# Side-chain replacements in an antibody against a LigB-like protein

Target, a LigB-like protein from Leptospira interrogans (possibly a single domain): MPAALVSISVSPTNSTVAKGLQENFKATGIFTDNSNSDITDQVTWDSSNTDILSISNASDSHGLASTLNQGNVKVTASIGGIQGSTDFKVTQALEHHHHHH

Starting antibody Fv: VH: DVQLQESGPSLVKPSQTLSLTCSVTGDSISRGAWSWIRKFPGNRLEYMGYVIYSGYAYYNPSLKSRISITRDTSKNQYYLDLNSVTTEDTATYYCANNSLDYWGQGTLVTVSA VL: DIVLTQSPATLSVTPGNSVSLSCRASQSVDNRLHWYQQKSHESPRLLIKYASERASGIPSRFRGRGRGTRFRLSINSVETEDFGMYFCQQDASKNLTFGGGTKLEIK

Modelled complex:
Amino acid sequence: MPAALVSISVSPTNSTVAKGLQENFKATGIFTDNSNSDITDQVTWDSSNTDILSISNASDSHGLASTLNQGNVKVTASIGGIQGSTDFKVTQALEHHHHHH
Amino acid sequence: DVQLQESGPSLVKPSQTLSLTCSVTGDSISRGAWSWIRKFPGNRLEYMGYVIYSGYAYYNPSLKSRISITRDTSKNQYYLDLNSVTTEDTATYYCANNSLDYWGQGTLVTVSA
Amino acid sequence: DIVLTQSPATLSVTPGNSVSLSCRASQSVDNRLHWYQQKSHESPRLLIKYASERASGIPSRFRGRGRGTRFRLSINSVETEDFGMYFCQQDASKNLTFGGGTKLEIK
């Protein structure tokens, strides 16, 4: 029997990133023979709330996420009816405190 | 803009192999996953399977060993072979991308003696 | 396989009125339920993805809702261009399936 896709692992998992920064997600396909394959460019990427986090399916940027607003989202990668996901948190933007002394 | 177009014979005899080509423009098939779907008389849609650049393919279990989906990335084409057809395989065949938001125009294949 | 049951099979409506189409899944598909329109001699057109998100270029009169096993597609103020077949589709399982369709026709 040829190896078949069983599941998709999305990385990094359970990340927290400040608003205004980016994250590169990777999708790894796991097959019945326990082999792995990078399928980042083959999956469809989805964000549970695009007001909080957008994620690209464009050529040359598959899996690139932009943080837009504070909150929690789920990031999902899917091929056909097989998917993998992870929670992701966007925190407030990093501030540069200005000191004059 | 991704565009897909099916091509192949419109008439196939029972017991023969139905063979179709999907030509893709506007994106490389080395990215994404590439699907076949068919619509029977009476408006029933059936998902048939997909292929990715490495040659890995998923097949609908109802089609089991009768189906093969292959690709040629140098031609930006992928293919459907359905073996041992019967009149029940008469349908309009569509190619589509992974998220099923880009579809070909469809090609009617009639299986008749 | 996850069976998707659409109702009604046919829906007759006068343009300008609103309608609601039903799709019921035999087991939970969470939000992995998508809606398509297909007019005669055309390919299916994606309307709604992930139960409630309109696809690019889809008019706001189309609205999807639901989660789990019960889903609805609403069309507010039906226009003459809206007549045709409507299908739901799930990709929550390896074997993707479509509903049997609802035909939207002029009254």

The site combined strand residues, including F31, T44, D46, S78, I79, I82 and Q83, with loop residues such as A4, L5, D41, Q42, S59, G80 and G81. Antibody residues are marked HC (heavy chain) or LC (light chain) and numbered sequentially along each chain; unmarked residues are the target's.

All structures and binding changes came from computation, and none was measured at the bench. Each mutant was built on and compared with the reference, the best design up to that point, initially the starting Fv.

## LC Y50S + LC L96F

LC Y50 lay against D46, and LC L96 against G80. Replacing both was predicted to impair binding severely, and no reliable pose emerged. Serine may have left a gap, or phenylalanine may have crowded the glycine backbone; the pair could not separate these possibilities.

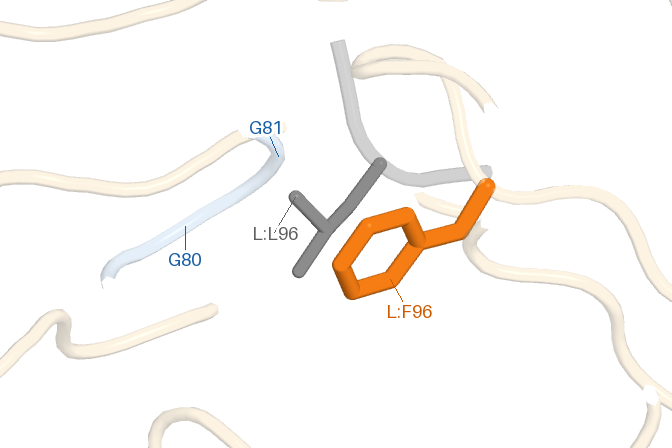
LC L96F near G80 and G81, with the old side chain gray, the new one orange and target residues blue. Dashes in these pictures mark polar contacts in a single prediction; the text counts only contacts that most of the models share.

## HC N98D

HC N98, in CDR-H3, hydrogen-bonded to T44 and the backbones of S78 and G80. With aspartate, predicted affinity fell sharply. Only the G80 bond survived, and the pose shifted, moving the backbone bond of HC G32 from D41 to Q42. Asparagine's amide can donate hydrogen bonds, whereas aspartate's carboxylate only accepts them, which probably broke the network.

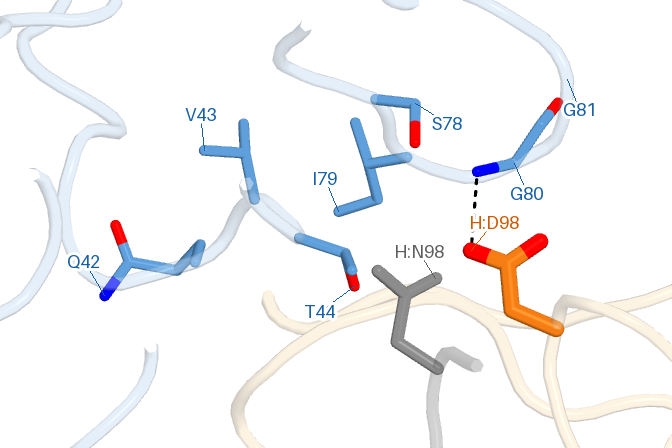
HC N98D with Q42, T44, S78 and G80 among its target neighbors.

## HC G32P + HC Y56E

HC G32 made a backbone-to-backbone hydrogen bond with D41. HC Y56 covered A4, L5 and F31 and bonded to the L5 backbone. The mutant was computed to be highly unfavorable and could not be placed with confidence. Proline restricts the backbone and lacks an amide hydrogen, while glutamate brings charge to a hydrophobic patch; either could have been responsible.

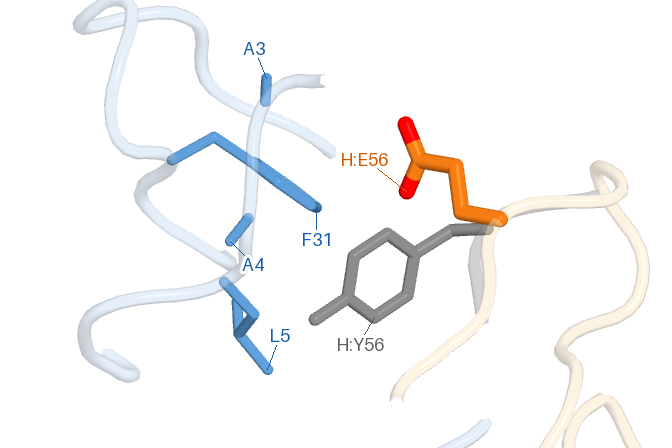
HC Y56E overlaid on the reference pose, beside A3, A4, L5 and F31.

## HC Y56M

Here the tyrosine over A4, L5 and F31 was replaced alone. Predicted affinity was essentially unchanged, and the reference was kept. Methionine still packed against L5 and F31 but gave up A4 and the hydrogen bond, suggesting that hydrophobic coverage mattered more than the ring or hydroxyl.

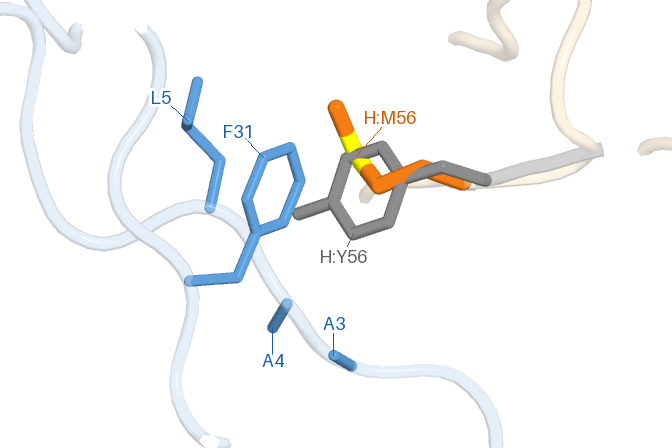
HC Y56M beside A3, A4, L5 and F31.

## HC I52T

HC I52, in CDR-H2, rested against Q42. Threonine was predicted to impair binding greatly, leaving no dependable pose. Both residues branch at the beta carbon, so the likelier problem was the smaller, more polar side chain, which offers less surface for packing.

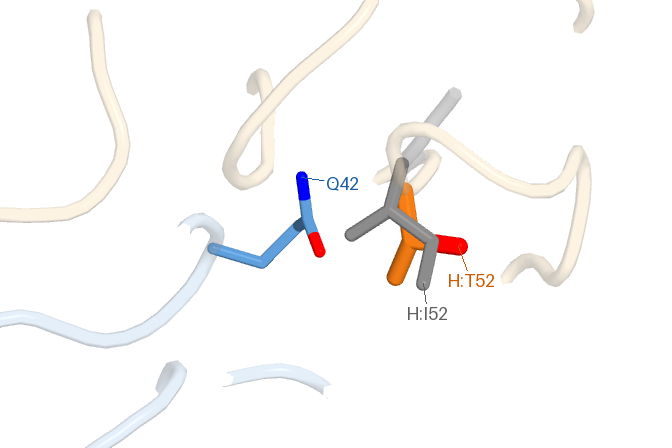
HC I52T near Q42, superimposed on the reference pose.

## LC R32D

LC R32 hydrogen-bonded to S78 and Q83 and also packed against Q83. Predicted affinity dropped steeply with aspartate, and the model gave no trustworthy pose. A short acid presumably could match neither arginine's reach nor its ability to donate hydrogen bonds.

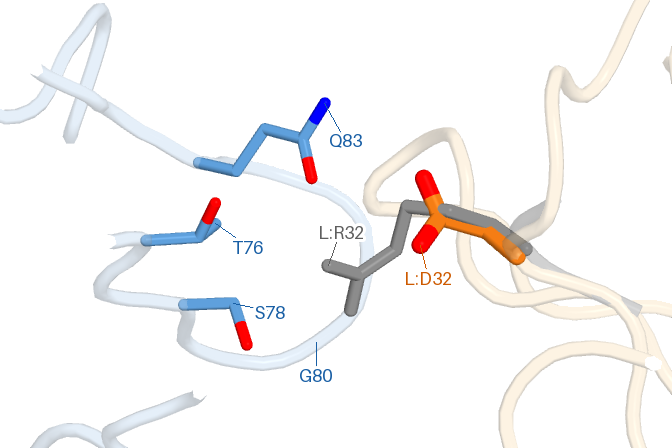
LC R32D laid onto the reference pose, with T76, S78, G80 and Q83.

## LC K94S

LC K94, in CDR-L3, leaned on I82. Serine was predicted to improve binding, and this mutant became the reference. It still packed against I82, so the contacts did not explain the gain. Removing a flexible, charged side chain from beside a hydrophobic residue may have helped.

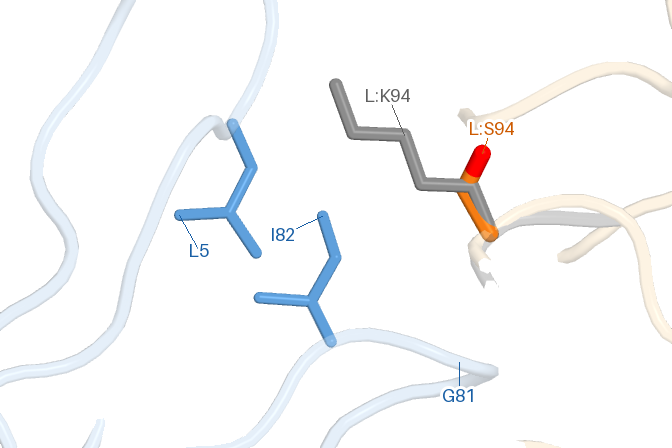
LC K94S with L5, G81 and I82.

## HC R31K + LC A92N

In the new reference, HC R31 packed against S59, while LC A92 only grazed G81. Predicted affinity rose, and both replacements were carried forward alongside LC K94S. HC K31 packed against D41, formed a salt bridge with it and hydrogen-bonded to the S59 backbone; LC N92 merely brushed G81 and Q83. The salt bridge was a plausible source of the gain, but neither replacement was tested alone.

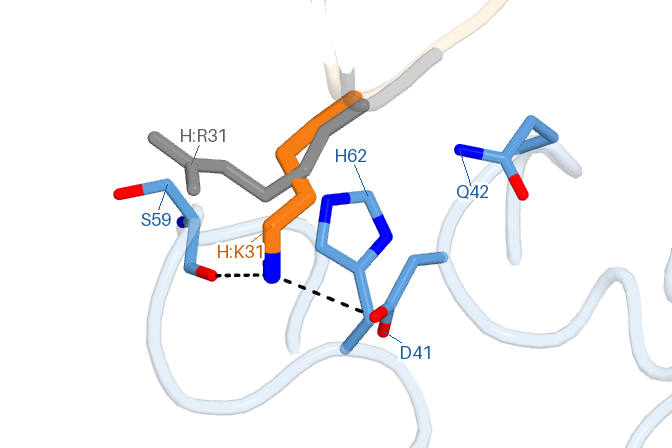
HC R31K among D41, Q42, S59 and H62.

## HC Y53L

HC Y53 was another CDR-H2 residue lying against Q42. Leucine was computed to be about neutral and was not adopted. It made only marginal contact with Q42, which suggested that the tyrosine's packing contributed little.

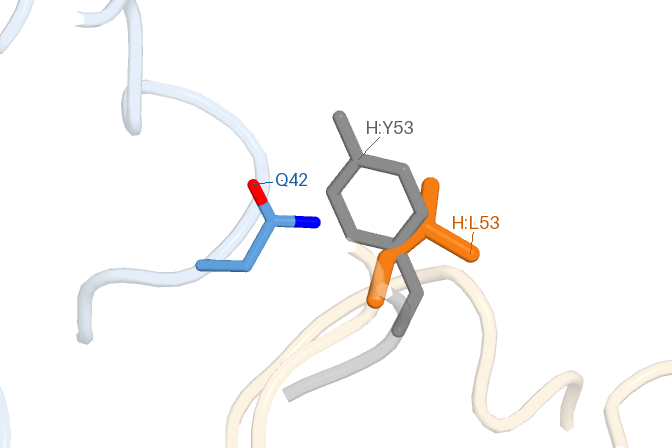
HC Y53L next to Q42.

## HC I52L

This mutant swapped the isoleucine against Q42 for its isomer. Predicted affinity held steady, and the reference stayed. Leucine touched both Q42 and I79, while HC A33 and HC N98 lost their packing on I79, perhaps an even trade. Taken with the threonine result, this pointed to a need for hydrophobic bulk rather than one exact shape.

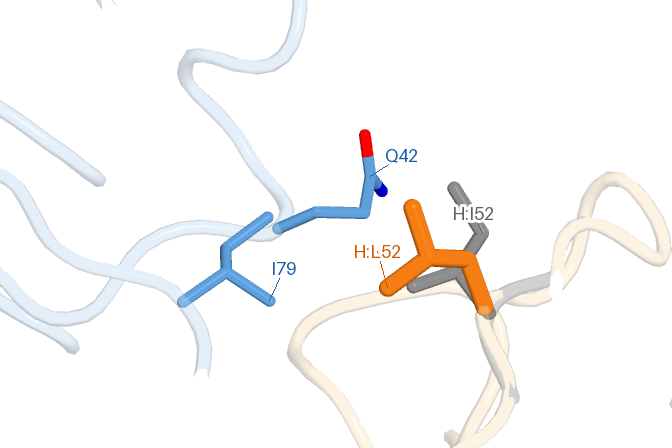
HC I52L with Q42 and I79.

## HC N98D on the updated reference

HC N98 now packed against I79 as well as bonding to T44, S78 and G80. Aspartate was predicted to impair binding, though less drastically than before. It retained the I79 packing and the G80 backbone bond, but again lost the bonds to T44 and S78. The same loss in two backgrounds strengthened the case for a hydrogen-bond donor here.

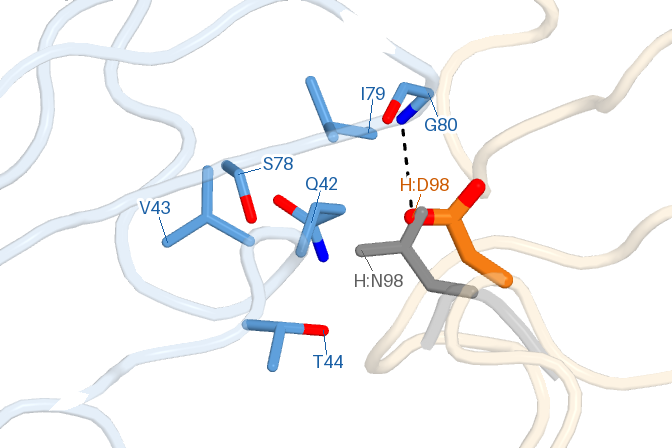
HC N98D with nearby target residues including T44, S78, I79 and G80.

## HC Y53L + LC E53T

HC Y53 packed against Q42, and LC E53 sat close to D46, another negative charge. The pair left predicted affinity about where it was, and neither was retained. Leucine again scarcely reached Q42, threonine made no consistent target contact, and HC A33 and HC N98 no longer packed on I79. Since HC Y53L alone had been neutral, relieving the charge repulsion apparently offered little net benefit.

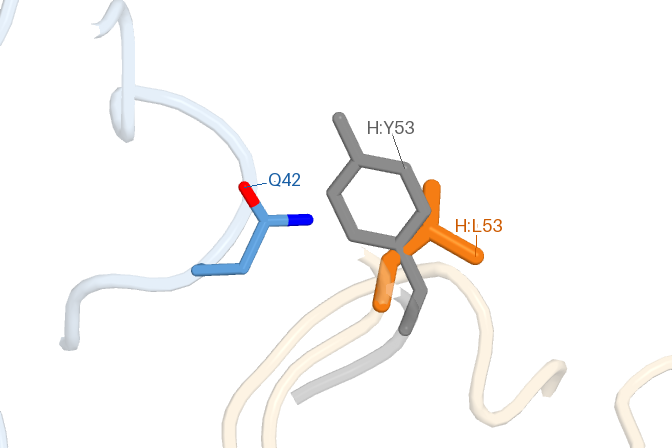
HC Y53L beside target residue Q42.

## HC S99T + LC D91E

HC S99 lightly touched T44, and LC D91 was at the edge of contact with G80 and G81. Enlarging both was computed to be unfavorable. Threonine packed against T44, while glutamate only skimmed S78 and G81. The contacts did not account for the decline, and neither replacement could be singled out.

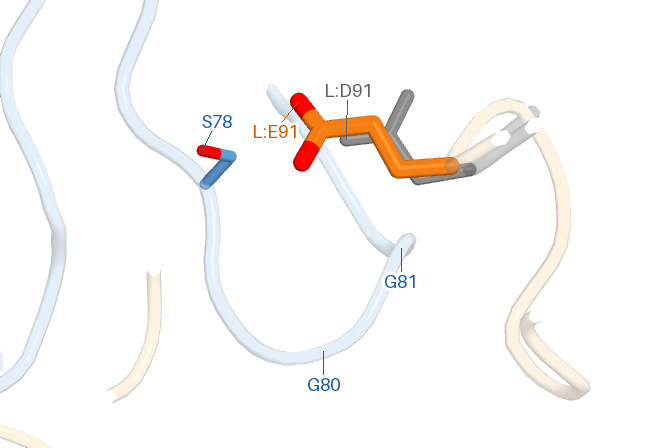
LC D91E near S78, G80 and G81.

## HC Y50F

HC Y50 lay across I79 and G80. Phenylalanine made no appreciable difference to predicted affinity, so the tyrosine stayed. Both packing contacts persisted, implying that the ring did the work and the hydroxyl was dispensable.

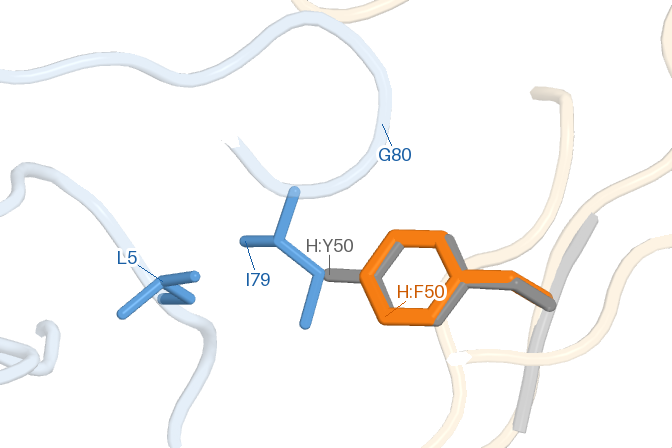
HC Y50F with L5, I79 and G80.

## HC Y56T + LC R32Q

HC Y56 covered A4, L5 and F31, with its bond to the L5 backbone, and LC R32 both packed against and bonded to Q83. Predicted affinity fell a long way. The pose moved, threonine touched only F31, and glutamine kept a hydrogen bond to Q83 without the packing. HC A33 also lost I79. Both side chains were shorter, so reduced coverage at either position could have contributed.

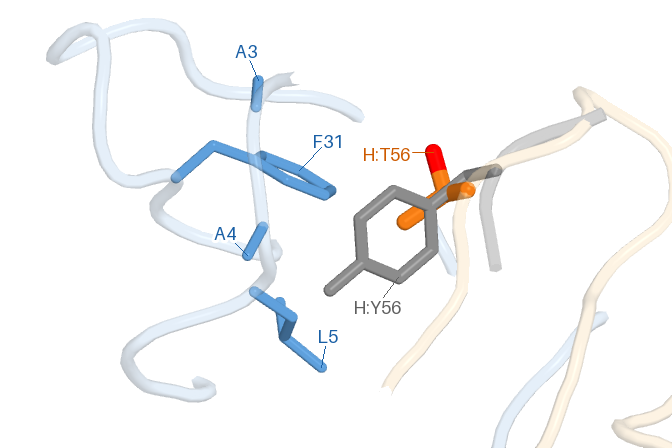
HC Y56T alongside A3, A4, L5 and F31.

## HC K31Y + HC N98Y

HC K31 held the D41 salt bridge and a bond to the S59 backbone; HC N98 engaged T44, S78, I79 and G80. Two tyrosines were predicted to impair binding heavily, and no credible pose was found. Losing the lysine's charge or forcing a large ring into the asparagine's network could each have explained this.

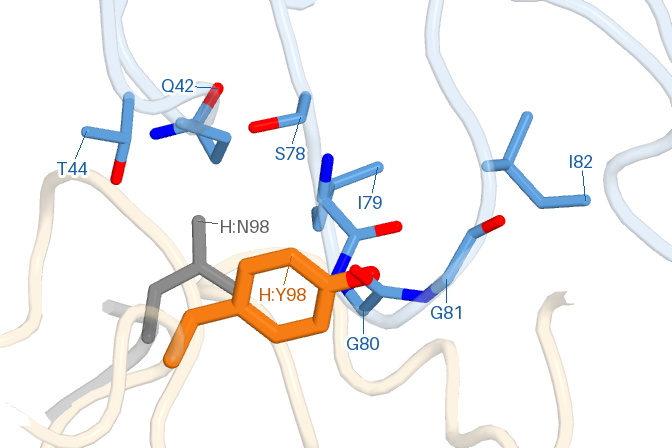
HC N98Y placed on the reference pose, with neighbors including T44, S78, I79 and G80.

## LC R32W + LC N92D

LC R32 was bonded to and packed against Q83, while LC N92 had glancing contact with G81 and Q83. This combination was computed to be strongly unfavorable, and its pose was unresolved. Tryptophan may have been too rigid to substitute for arginine, although the added negative charge nearby could also have mattered.

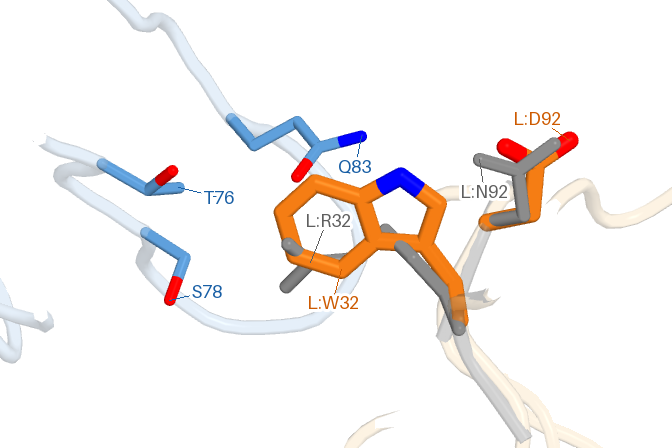
LC R32W + LC N92D overlaid on the reference pose, near T76, S78 and Q83.

## HC Y50V + LC D91H

HC Y50 packed against I79 and G80, and LC D91 just reached G80 and G81. Predicted affinity fell markedly. Valine kept only G80, whereas histidine packed against G81 and Q83 and hydrogen-bonded to Q83 and the G80 backbone. However, the pose shifted, breaking the HC K31 salt bridge to D41 and the HC S30 backbone bond to Q42. Whichever replacement drove the shift, the new contacts evidently did not compensate.

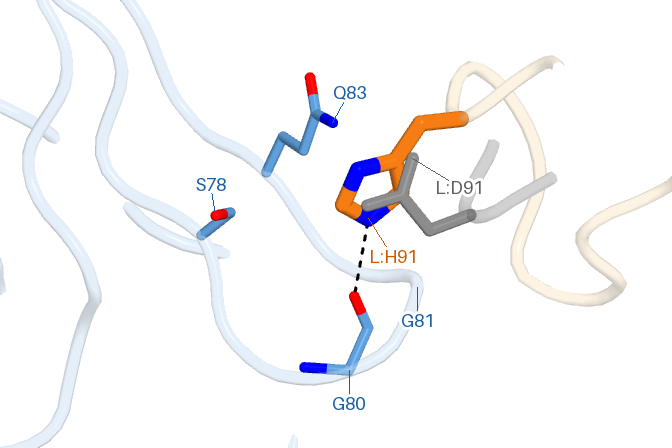
LC D91H with S78, G80, G81 and Q83.

## The resulting design

The best design carried HC R31K + LC A92N + LC K94S. Its predicted affinity was far higher than that of the starting Fv, and its interface was modelled with confidence.

Final sequence: VH: DVQLQESGPSLVKPSQTLSLTCSVTGDSISKGAWSWIRKFPGNRLEYMGYVIYSGYAYYNPSLKSRISITRDTSKNQYYLDLNSVTTEDTATYYCANNSLDYWGQGTLVTVSA VL: DIVLTQSPATLSVTPGNSVSLSCRASQSVDNRLHWYQQKSHESPRLLIKYASERASGIPSRFRGRGRGTRFRLSINSVETEDFGMYFCQQDNSSNLTFGGGTKLEIK

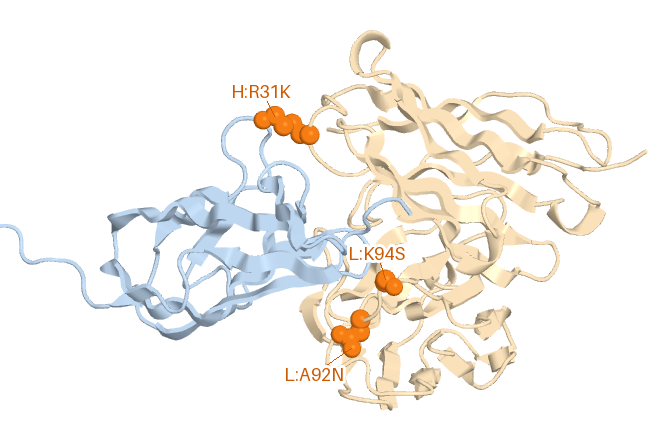
The whole final complex, with the target pale blue, the antibody pale orange and side chains that differ from the start as orange spheres.

## What this target wants from a binder

The predictions favored a polar network running from D41 to Q83. HC N98 suited T44 and the S78 and G80 backbones, probably because its amide could donate hydrogen bonds, and LC R32 supplied a long donor for Q83. Lysine at HC 31 paired with D41, although its gain came jointly with LC A92N. At LC 94, serine was preferred to lysine.

Around that network, the predictions favored sizeable nonpolar surfaces: isoleucine or leucine at HC 52 against Q42, tyrosine or phenylalanine at HC 50 over I79 and G80, and tyrosine or methionine at HC 56 over L5 and F31. HC 53 and LC 53 appeared more forgiving.

The clearest things to avoid were aspartate at HC 98 or LC 32 and threonine at HC 52, each computed to be unfavorable alone. Proline at HC 32, short or acidic residues at HC 56, a small residue at HC 50 and larger residues at LC 91 were suspect, but were seen only in pairs, as were the changes at LC 50 and LC 96. Extra contacts brought no predicted benefit when the established pose was lost.